Designing a minibinder against a MerR family regulator

The target is a MerR family DNA-binding transcriptional regulator from unclassified Bacillota, possibly a single domain of it: MRLHGPDEPVYTIGVAARLLGVNPQTLRQIEREGLLEPARTEANMRLYSQNDLMLLQRICFLVREEGVNLAGVKMILQIESKHGNTTIRYREVTQRVSRGARPDEGNGNS

The starting binder has 66 residues: PGTVRGTIMLLFKILGEMVEEGASVSELEKLKDIAERLKDSVQSQEMKNLIQTLIKQIEEAIKAAQ

Folding the sequences together gives this model.
């Protein structure tokens, strides 16, 4: 019996920040950088899903453990989204990073 | 999950593919710009040095393509 699906937005920004060990301003900054766009309530409050928290954990790891600023995290995630097999087209990678696409939009020619 | 080192190694692979396929100077310059921006985004001097090596190899490829 499940309480909610992994894509169901259920965590407020305060709860999400507490679970991730960051302050809420960090989550707002991640949104401003285009790395993750949370759902909103009718009152315009941010809500995060379990899958959102998993992506946020990955973003926080790159920042904390790898010492990468958010612009670099965005680049890393864009570059990774194009790598799905042994053949990669450099134009797809250069185009994706130049346009600044969000990680969850990483379907460009993948 | 991706690491900084893993991403840098992927950029080396991409450079090799570009050279093999005869990529233009303009395309190689785009890769160089990506590498330079990544270098500015990481704190580790070890990773910066690795990215600098990549940049030098891109520059050699640009010379060869001119």
């Amino acid at each position: 019996m499940r309480l909610h699906g992994p894509d169901e937005p259920v965590y407020t920004i305060g709860v999400a920040a507490r679970l991730l060990g960051v302050n809420p301003q960090t989550l707002r900054q991640i949104e401003r950088e285009g790395l993750l766009e949370p759902a909103r309530t009718e009152a315009n409050m941010r809500l995060y899903s379990q899958n959102d928290l998993m992506l946020l954990q990955r973003i926080c790891f790159l920042v904390r453990e790898e010492g990468v600023n958010l612009a670099g995290v965005k680049m890393i995630l864009q570059i990774e989204s194009k790598h799905g097999n042994t053949t990669i087209r450099y134009r797809e990678v250069t185009q994706r990073v130049s346009r600044g696409a969000r990680p969850d939009e990483g379907n460009g020619n993948s | 999950p991706g690491t900084v080192r893993g991403t840098i190694m992927l950029l080396f692979k991409i450079l090799g593919e570009m050279v093999e396929e005869g990529a233009s100077v303009s395309e190689l310059e785009k890769l160089k710009d990506i590498a330079e921006r990544l270098k500015d985004s990481v704190q580790s001097q070890e990773m910066k040095n690795l990215i600098q090596t990549l940049i030098k190899q891109i520059e050699e490829a640009i010379k060869a393509a001119q």

At the outset, binder helices 1 and 2 lie against a largely nonpolar target surface that includes Met75, Ile76, Ile79 and Tyr90. The binder's backbone also forms hydrogen bonds with target Glu66, Gly67, Asn69 and Glu80. All structures and outcomes here are computed predictions, and no binding was measured. Each variant is built on the best design so far, called the parent sequence, and compared with it.

1. After I34A and L38M, how well does the binder bind? Probably far less well, so the parent sequence stays. In helix 2, Ile34 rested against target Met75, Thr94 and Val97, and Leu38 against target Ile76. The variant cannot be placed reliably on the target. Lost nonpolar packing is a plausible cause, though either substitution could be responsible.

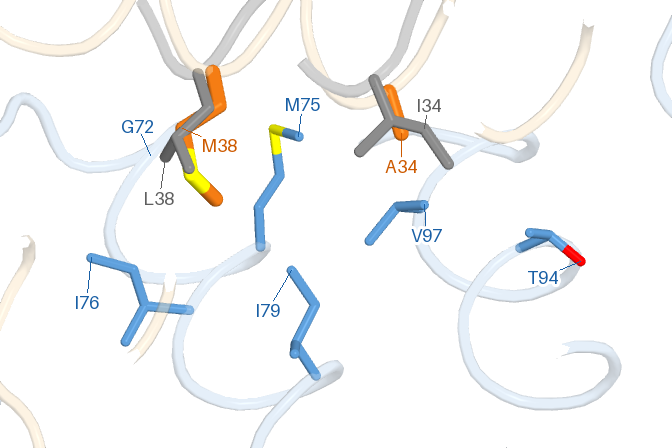
I34A and L38M near target Met75, Ile76 and Val97, with old side chains gray, new ones orange and target residues blue. The close-ups each come from a single predicted structure, whose polar contacts are dashed; only those that persist from model to model count as bonds in the text.

2. Is the V4L version a better binder than the parent sequence? Yes, it is predicted to be, and it is carried forward. Position 4, in helix 1, keeps its packing and backbone hydrogen bond with target Glu66, while the longer leucine also reaches target Val68. Binder Ser41 gains a hydrogen bond to target Asn69. Leucine probably fills nonpolar space that valine leaves open.

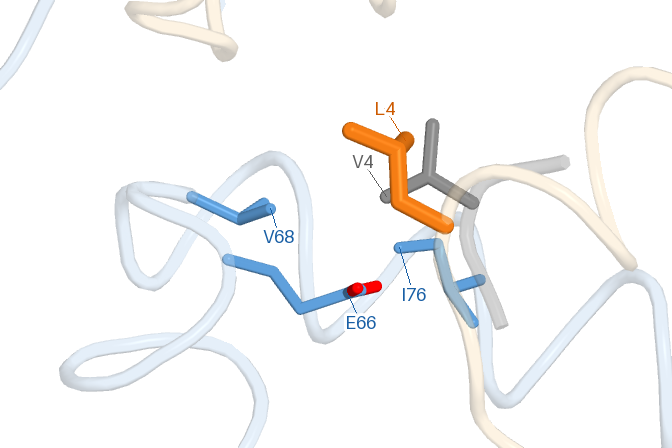
V4L beside target Glu66, Val68 and Ile76.

3. How would binding shift with L4F and R37V? It would likely weaken, and neither is kept. Phe4 retains leucine's contacts and adds target Ile76, and position 37 in helix 2 still touches target Met75. Binder Leu38 gains target Met75, but binder Thr7 loses target Ile79. These contacts do not clearly explain the decline.

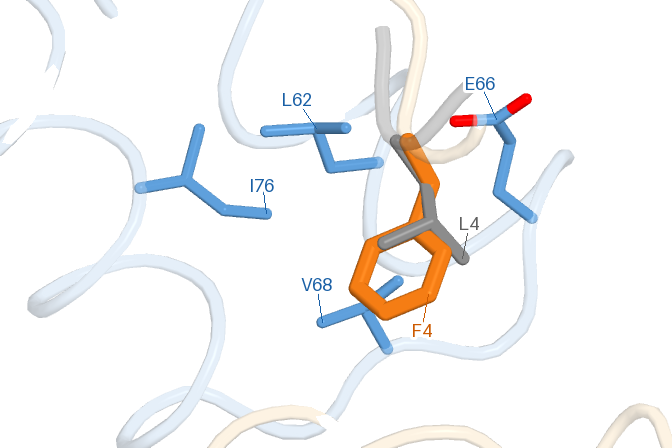
L4F among target Leu62, Glu66, Val68 and Ile76.

4. With E17F, I34A and V42E, how well does the binder bind? Much less well, by prediction, so all are dropped. Glu17 in helix 1 only grazed target His83 and Thr86, as loop residue Val42 did target Gly67 and Val68. No dependable complex emerges. Shortening the well-packed Ile34 is again a suspect, but its effect is not isolated.

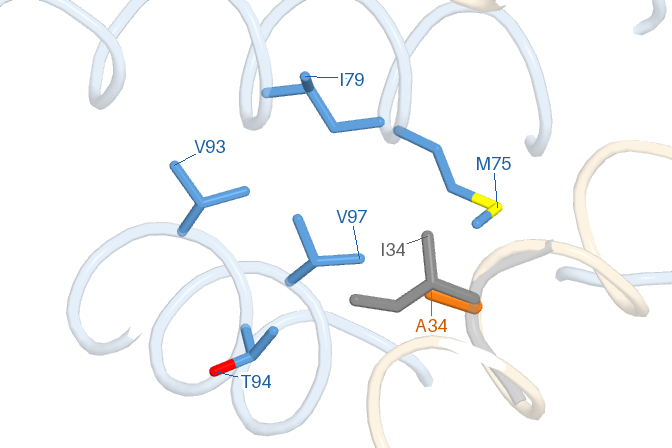
I34A overlaid on the parent's pose, near target Met75, Thr94 and Val97.

5. Does the variant with I14E and E60K bind better than the parent sequence? Yes, it is modelled as the better binder and becomes the parent. In helix 1, Ile14 lay against target His83, Tyr90 and Val93. Glu14 still touches His83, hydrogen-bonds to it and forms a salt bridge with target Lys82, while binder Met18 leaves target Tyr90. Position 60, in helix 3, has no lasting target contact before or after. The new polar pairing is a plausible explanation, though the substitutions are not tested separately.

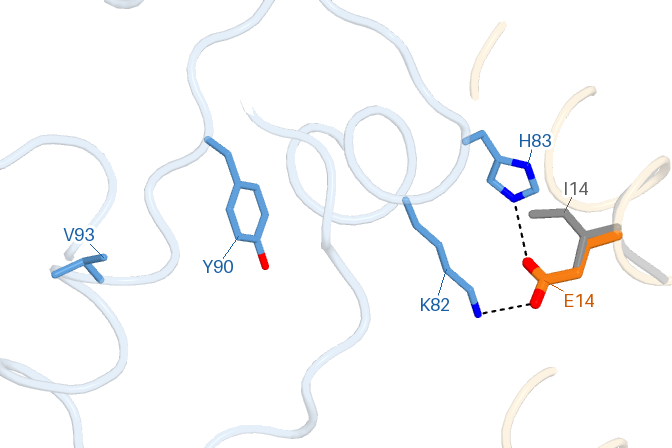
I14E with target Lys82, His83, Tyr90 and Val93.

6. How would binding respond to E27D? It would probably not shift, and Glu27 stays. By now this helix 2 position makes no steady target contact with either side chain, and the charge is unchanged. Binder Gly2 loses a backbone hydrogen bond to target Arg58 at no evident cost.

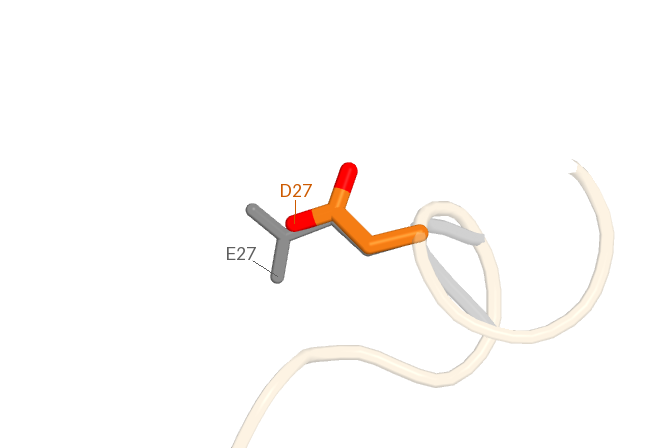
E27D, with the parent overlaid on the new pose and no target residue close enough to draw.

7. After G2I, S41N and Q43S, how well does the binder bind? Better, the prediction says, and all three are carried forward. In the opening loop, Ile2 trades glycine's backbone hydrogen bond to target Arg58 for packing against target Arg58 and Glu80. Asn41, in helix 2, keeps the backbone bond to target Asn69, adds another hydrogen bond to it and nestles against target Asn69, Ala71 and Gly72. Loop residue Ser43 replaces glutamine's packing against target Gly67 with a second hydrogen bond to that backbone. Together these gains seem to outweigh binder Glu14's lost packing against target His83.

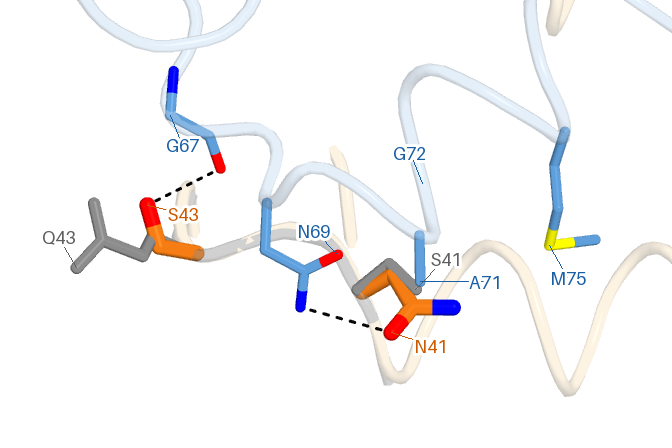
S41N and Q43S beside target Gly67, Asn69, Ala71 and Gly72.

8. Is the version with T3Y and N41Y a better binder than the parent sequence? No, it is predicted to be poorer and is set aside. Loop residue Thr3 hardly met the target, whereas Tyr3 touches target Arg58, Phe61, Leu62, Glu66 and Tyr90. Tyr41 reaches target Met75 but gives up asparagine's extra hydrogen bond to target Asn69. Binder Ile2 and Leu4 also lose packing, so the large rings may gain contacts at the expense of more useful ones.

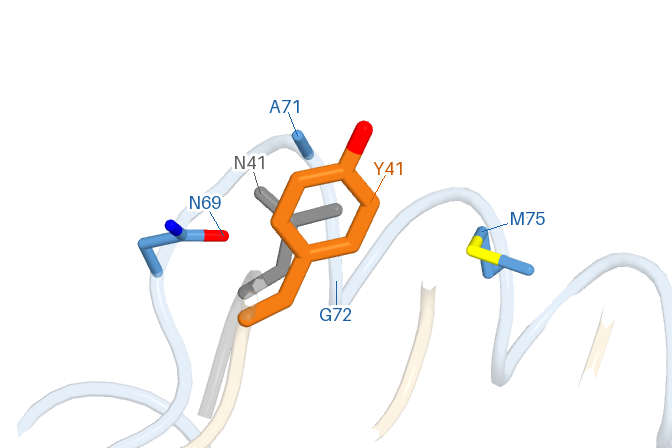
N41Y near target Asn69, Ala71, Gly72 and Met75.

9. How would binding change with G6N, L10D and N41E? It would likely weaken sharply, so the parent sequence stands. In helix 1, Gly6 skimmed target Glu80, and Leu10 leaned on target Glu80 and His83. The variant has no trustworthy bound structure. Asp10 may repel target Glu80, and Glu41 may disturb the hydrogen bonding to target Asn69.

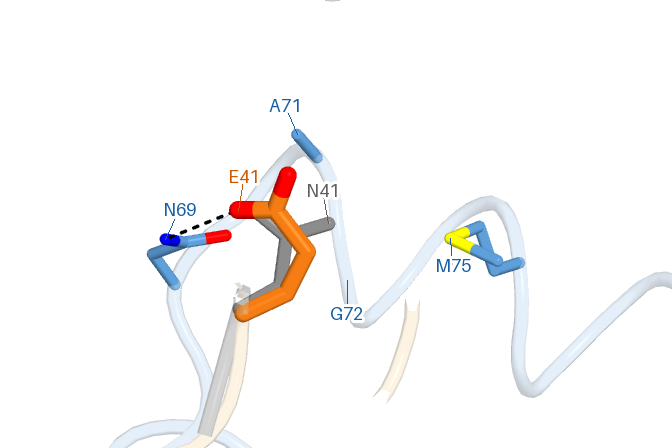
N41E near target Asn69, Ala71 and Gly72.

10. After T7I, how well does the binder bind? Probably less well, and Thr7 stays. Both side chains at this helix 1 position touch target Ile76 and Ile79. Threonine also hydrogen-bonds to target Glu80, which isoleucine can only press against. The missing hydroxyl probably matters, as may the contacts lost between binder Leu4 and target Val68 and Ile76, and between binder Leu10 and target Glu80.

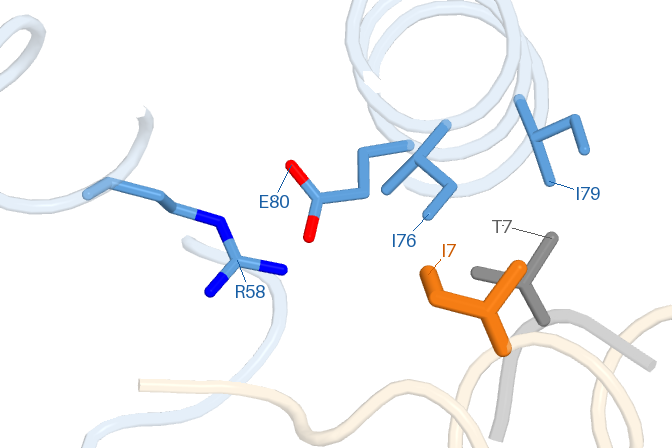
T7I beside target Ile76, Ile79 and Glu80.

11. Do I2M, L10F and L38R make a better binder than the parent sequence? No, the variant is predicted to be far poorer and is discarded. It alters three packing residues: Ile2 at target Arg58 and Glu80, Leu10 at target Glu80 and His83, and Leu38 at target Met75. Its placement is too uncertain to give new contacts, but a charge beside the nonpolar Met75 is one possible cause.

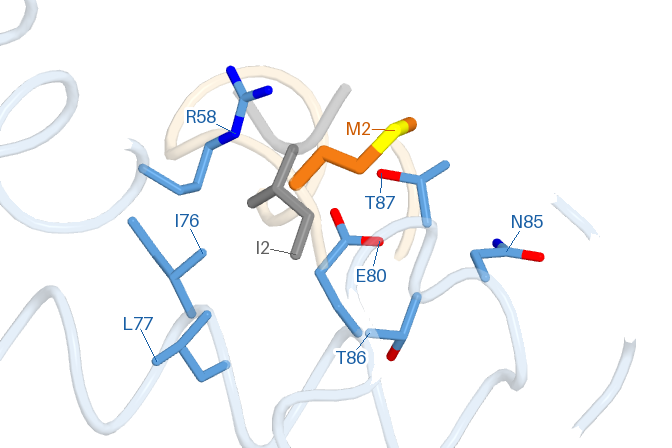
I2M overlaid on the parent's pose, near target Arg58, Leu77 and Glu80.

12. How would binding shift if the binder took on L11F? It is expected to weaken greatly, so Leu11 stays. This helix 1 leucine sits against target Ile79, and phenylalanine leaves no convincing complex. Both are hydrophobic, which suggests that the larger, rigid ring does not fit.

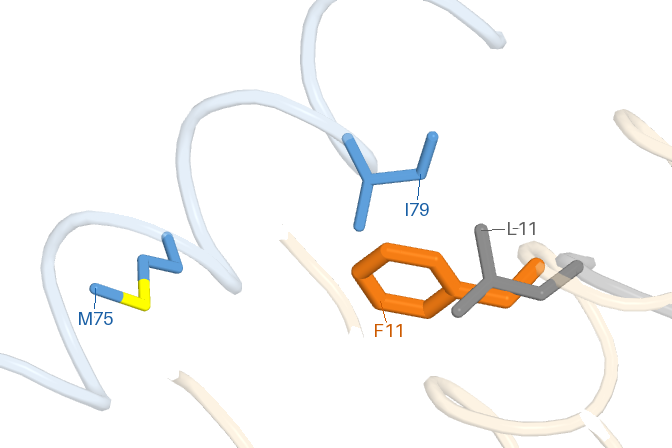
L11F beside target Met75 and Ile79.

13. With P1W, L4R and E14H, how well does the binder bind? Probably far less well, and none is kept. Pro1, at the chain's tip, touched target Arg58, while Leu4 met target Glu66, Val68 and Ile76, and Glu14 paired with target Lys82. No reliable arrangement is found for the variant. Added bulk at position 1, a charge at position 4 and loss of the acid at position 14 could each contribute.

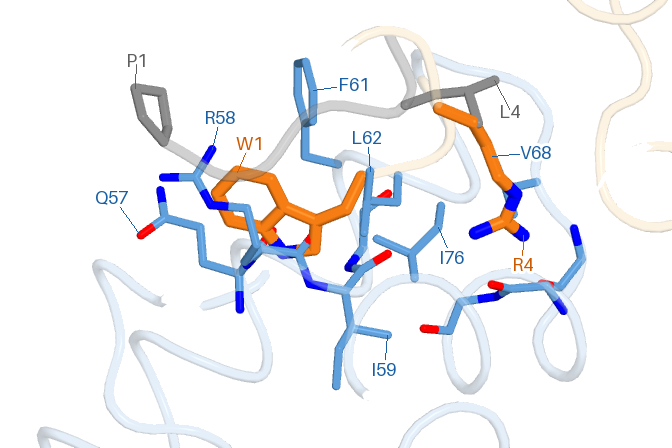
L4R and P1W overlaid on the parent's pose, near target Arg58, Val68 and Ile76.

14. Is the L38R version a better binder than the parent sequence? No, it is computed to be far poorer, and Leu38 stays. Leucine contacted target Met75, and arginine alone is enough to leave the binding mode unresolved. Its long, charged side chain probably suits this nonpolar patch badly. That could also account for variant 11, without clearing the other substitutions there.

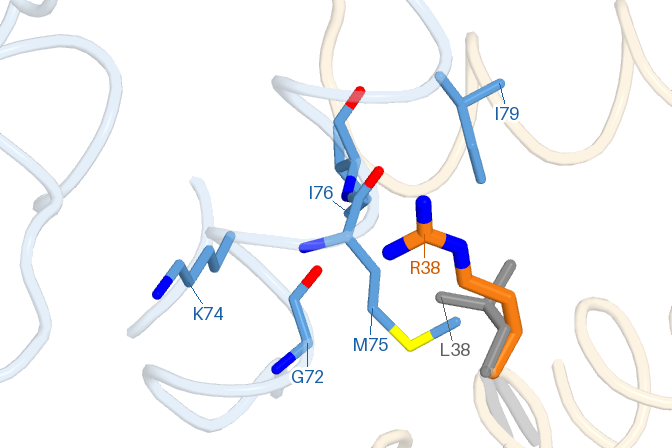
L38R overlaid on the parent's pose, near target Met75, Ile76 and Ile79.

15. How would binding respond to I2V, E14I and N41A? It would likely weaken, so the parent sequence stays. The binder shifts position, with Val2 still against target Arg58 and Glu80. Ile14 returns to target Tyr90 and Val93, giving up target Lys82 and His83, and Ala41 keeps only its backbone bond to target Asn69. The regained nonpolar packing apparently fails to repay the lost contacts.

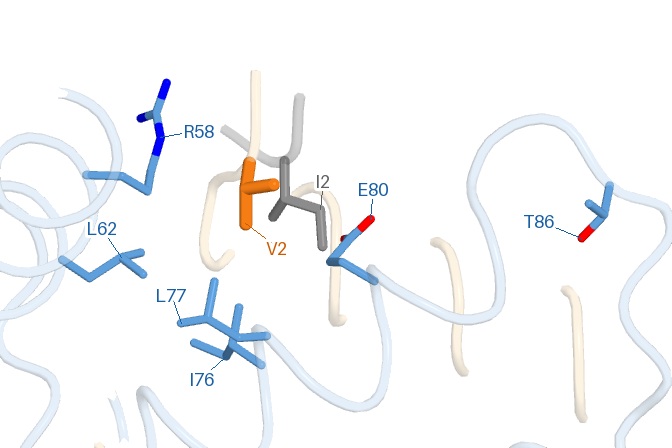
I2V near target Arg58, Leu62 and Glu80.

16. After E14D and L38W, how well does the binder bind? Far less well, by prediction, and both are dropped. The variant has no credible docked position, so the reasons are uncertain. Aspartate keeps the charge but may fall short of target Lys82 and His83, while tryptophan may be too bulky for leucine's place against target Met75.

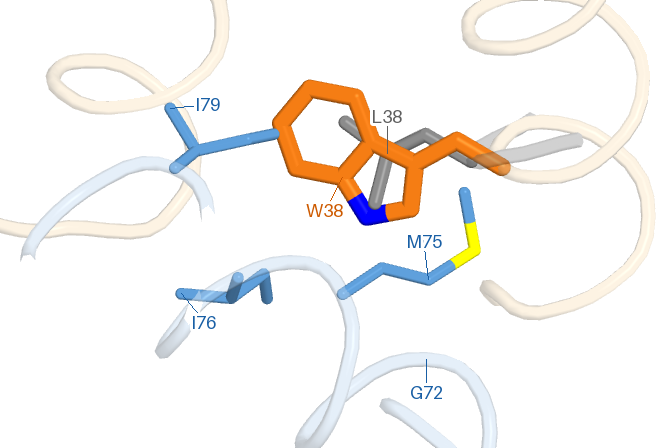
L38W among target Gly72, Met75, Ile76 and Ile79.

The best design is variant 7, which carries G2I, V4L, I14E, S41N, Q43S and E60K. Its interface is modelled with confidence, and it is predicted to bind far better than the starting binder: PITLRGTIMLLFKELGEMVEEGASVSELEKLKDIAERLKDNVSSQEMKNLIQTLIKQIEKAIKAAQ

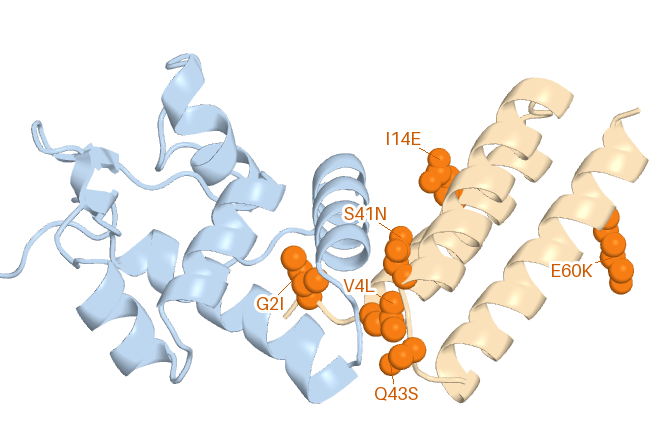
The whole final complex, with the target pale blue, the binder pale orange and side chains that differ from the start as orange spheres.

For this target, the predictions favor medium-sized aliphatic side chains at the center of the interface: binder Leu4 against target Val68 and Ile76, Leu11 against target Ile79, and Leu38 against target Met75. Binder Ile2, Leu10 and Arg37 add packing around them.

They also favor well-placed polar groups, most clearly binder Thr7 bonding to target Glu80. Binder Glu14 at target Lys82 and His83, Asn41 at target Asn69, and Ser43 at target Gly67 are supported too, though only in combination with other substitutions.

Single substitutions argue against isoleucine at binder position 7, phenylalanine at 11 and arginine at 38. Combined ones suggest caution with alanine at 34, aspartate at 10 and large rings at 3, 4, 38 or 41. Overall, the predictions favor matched shape and hydrogen bonding over added bulk.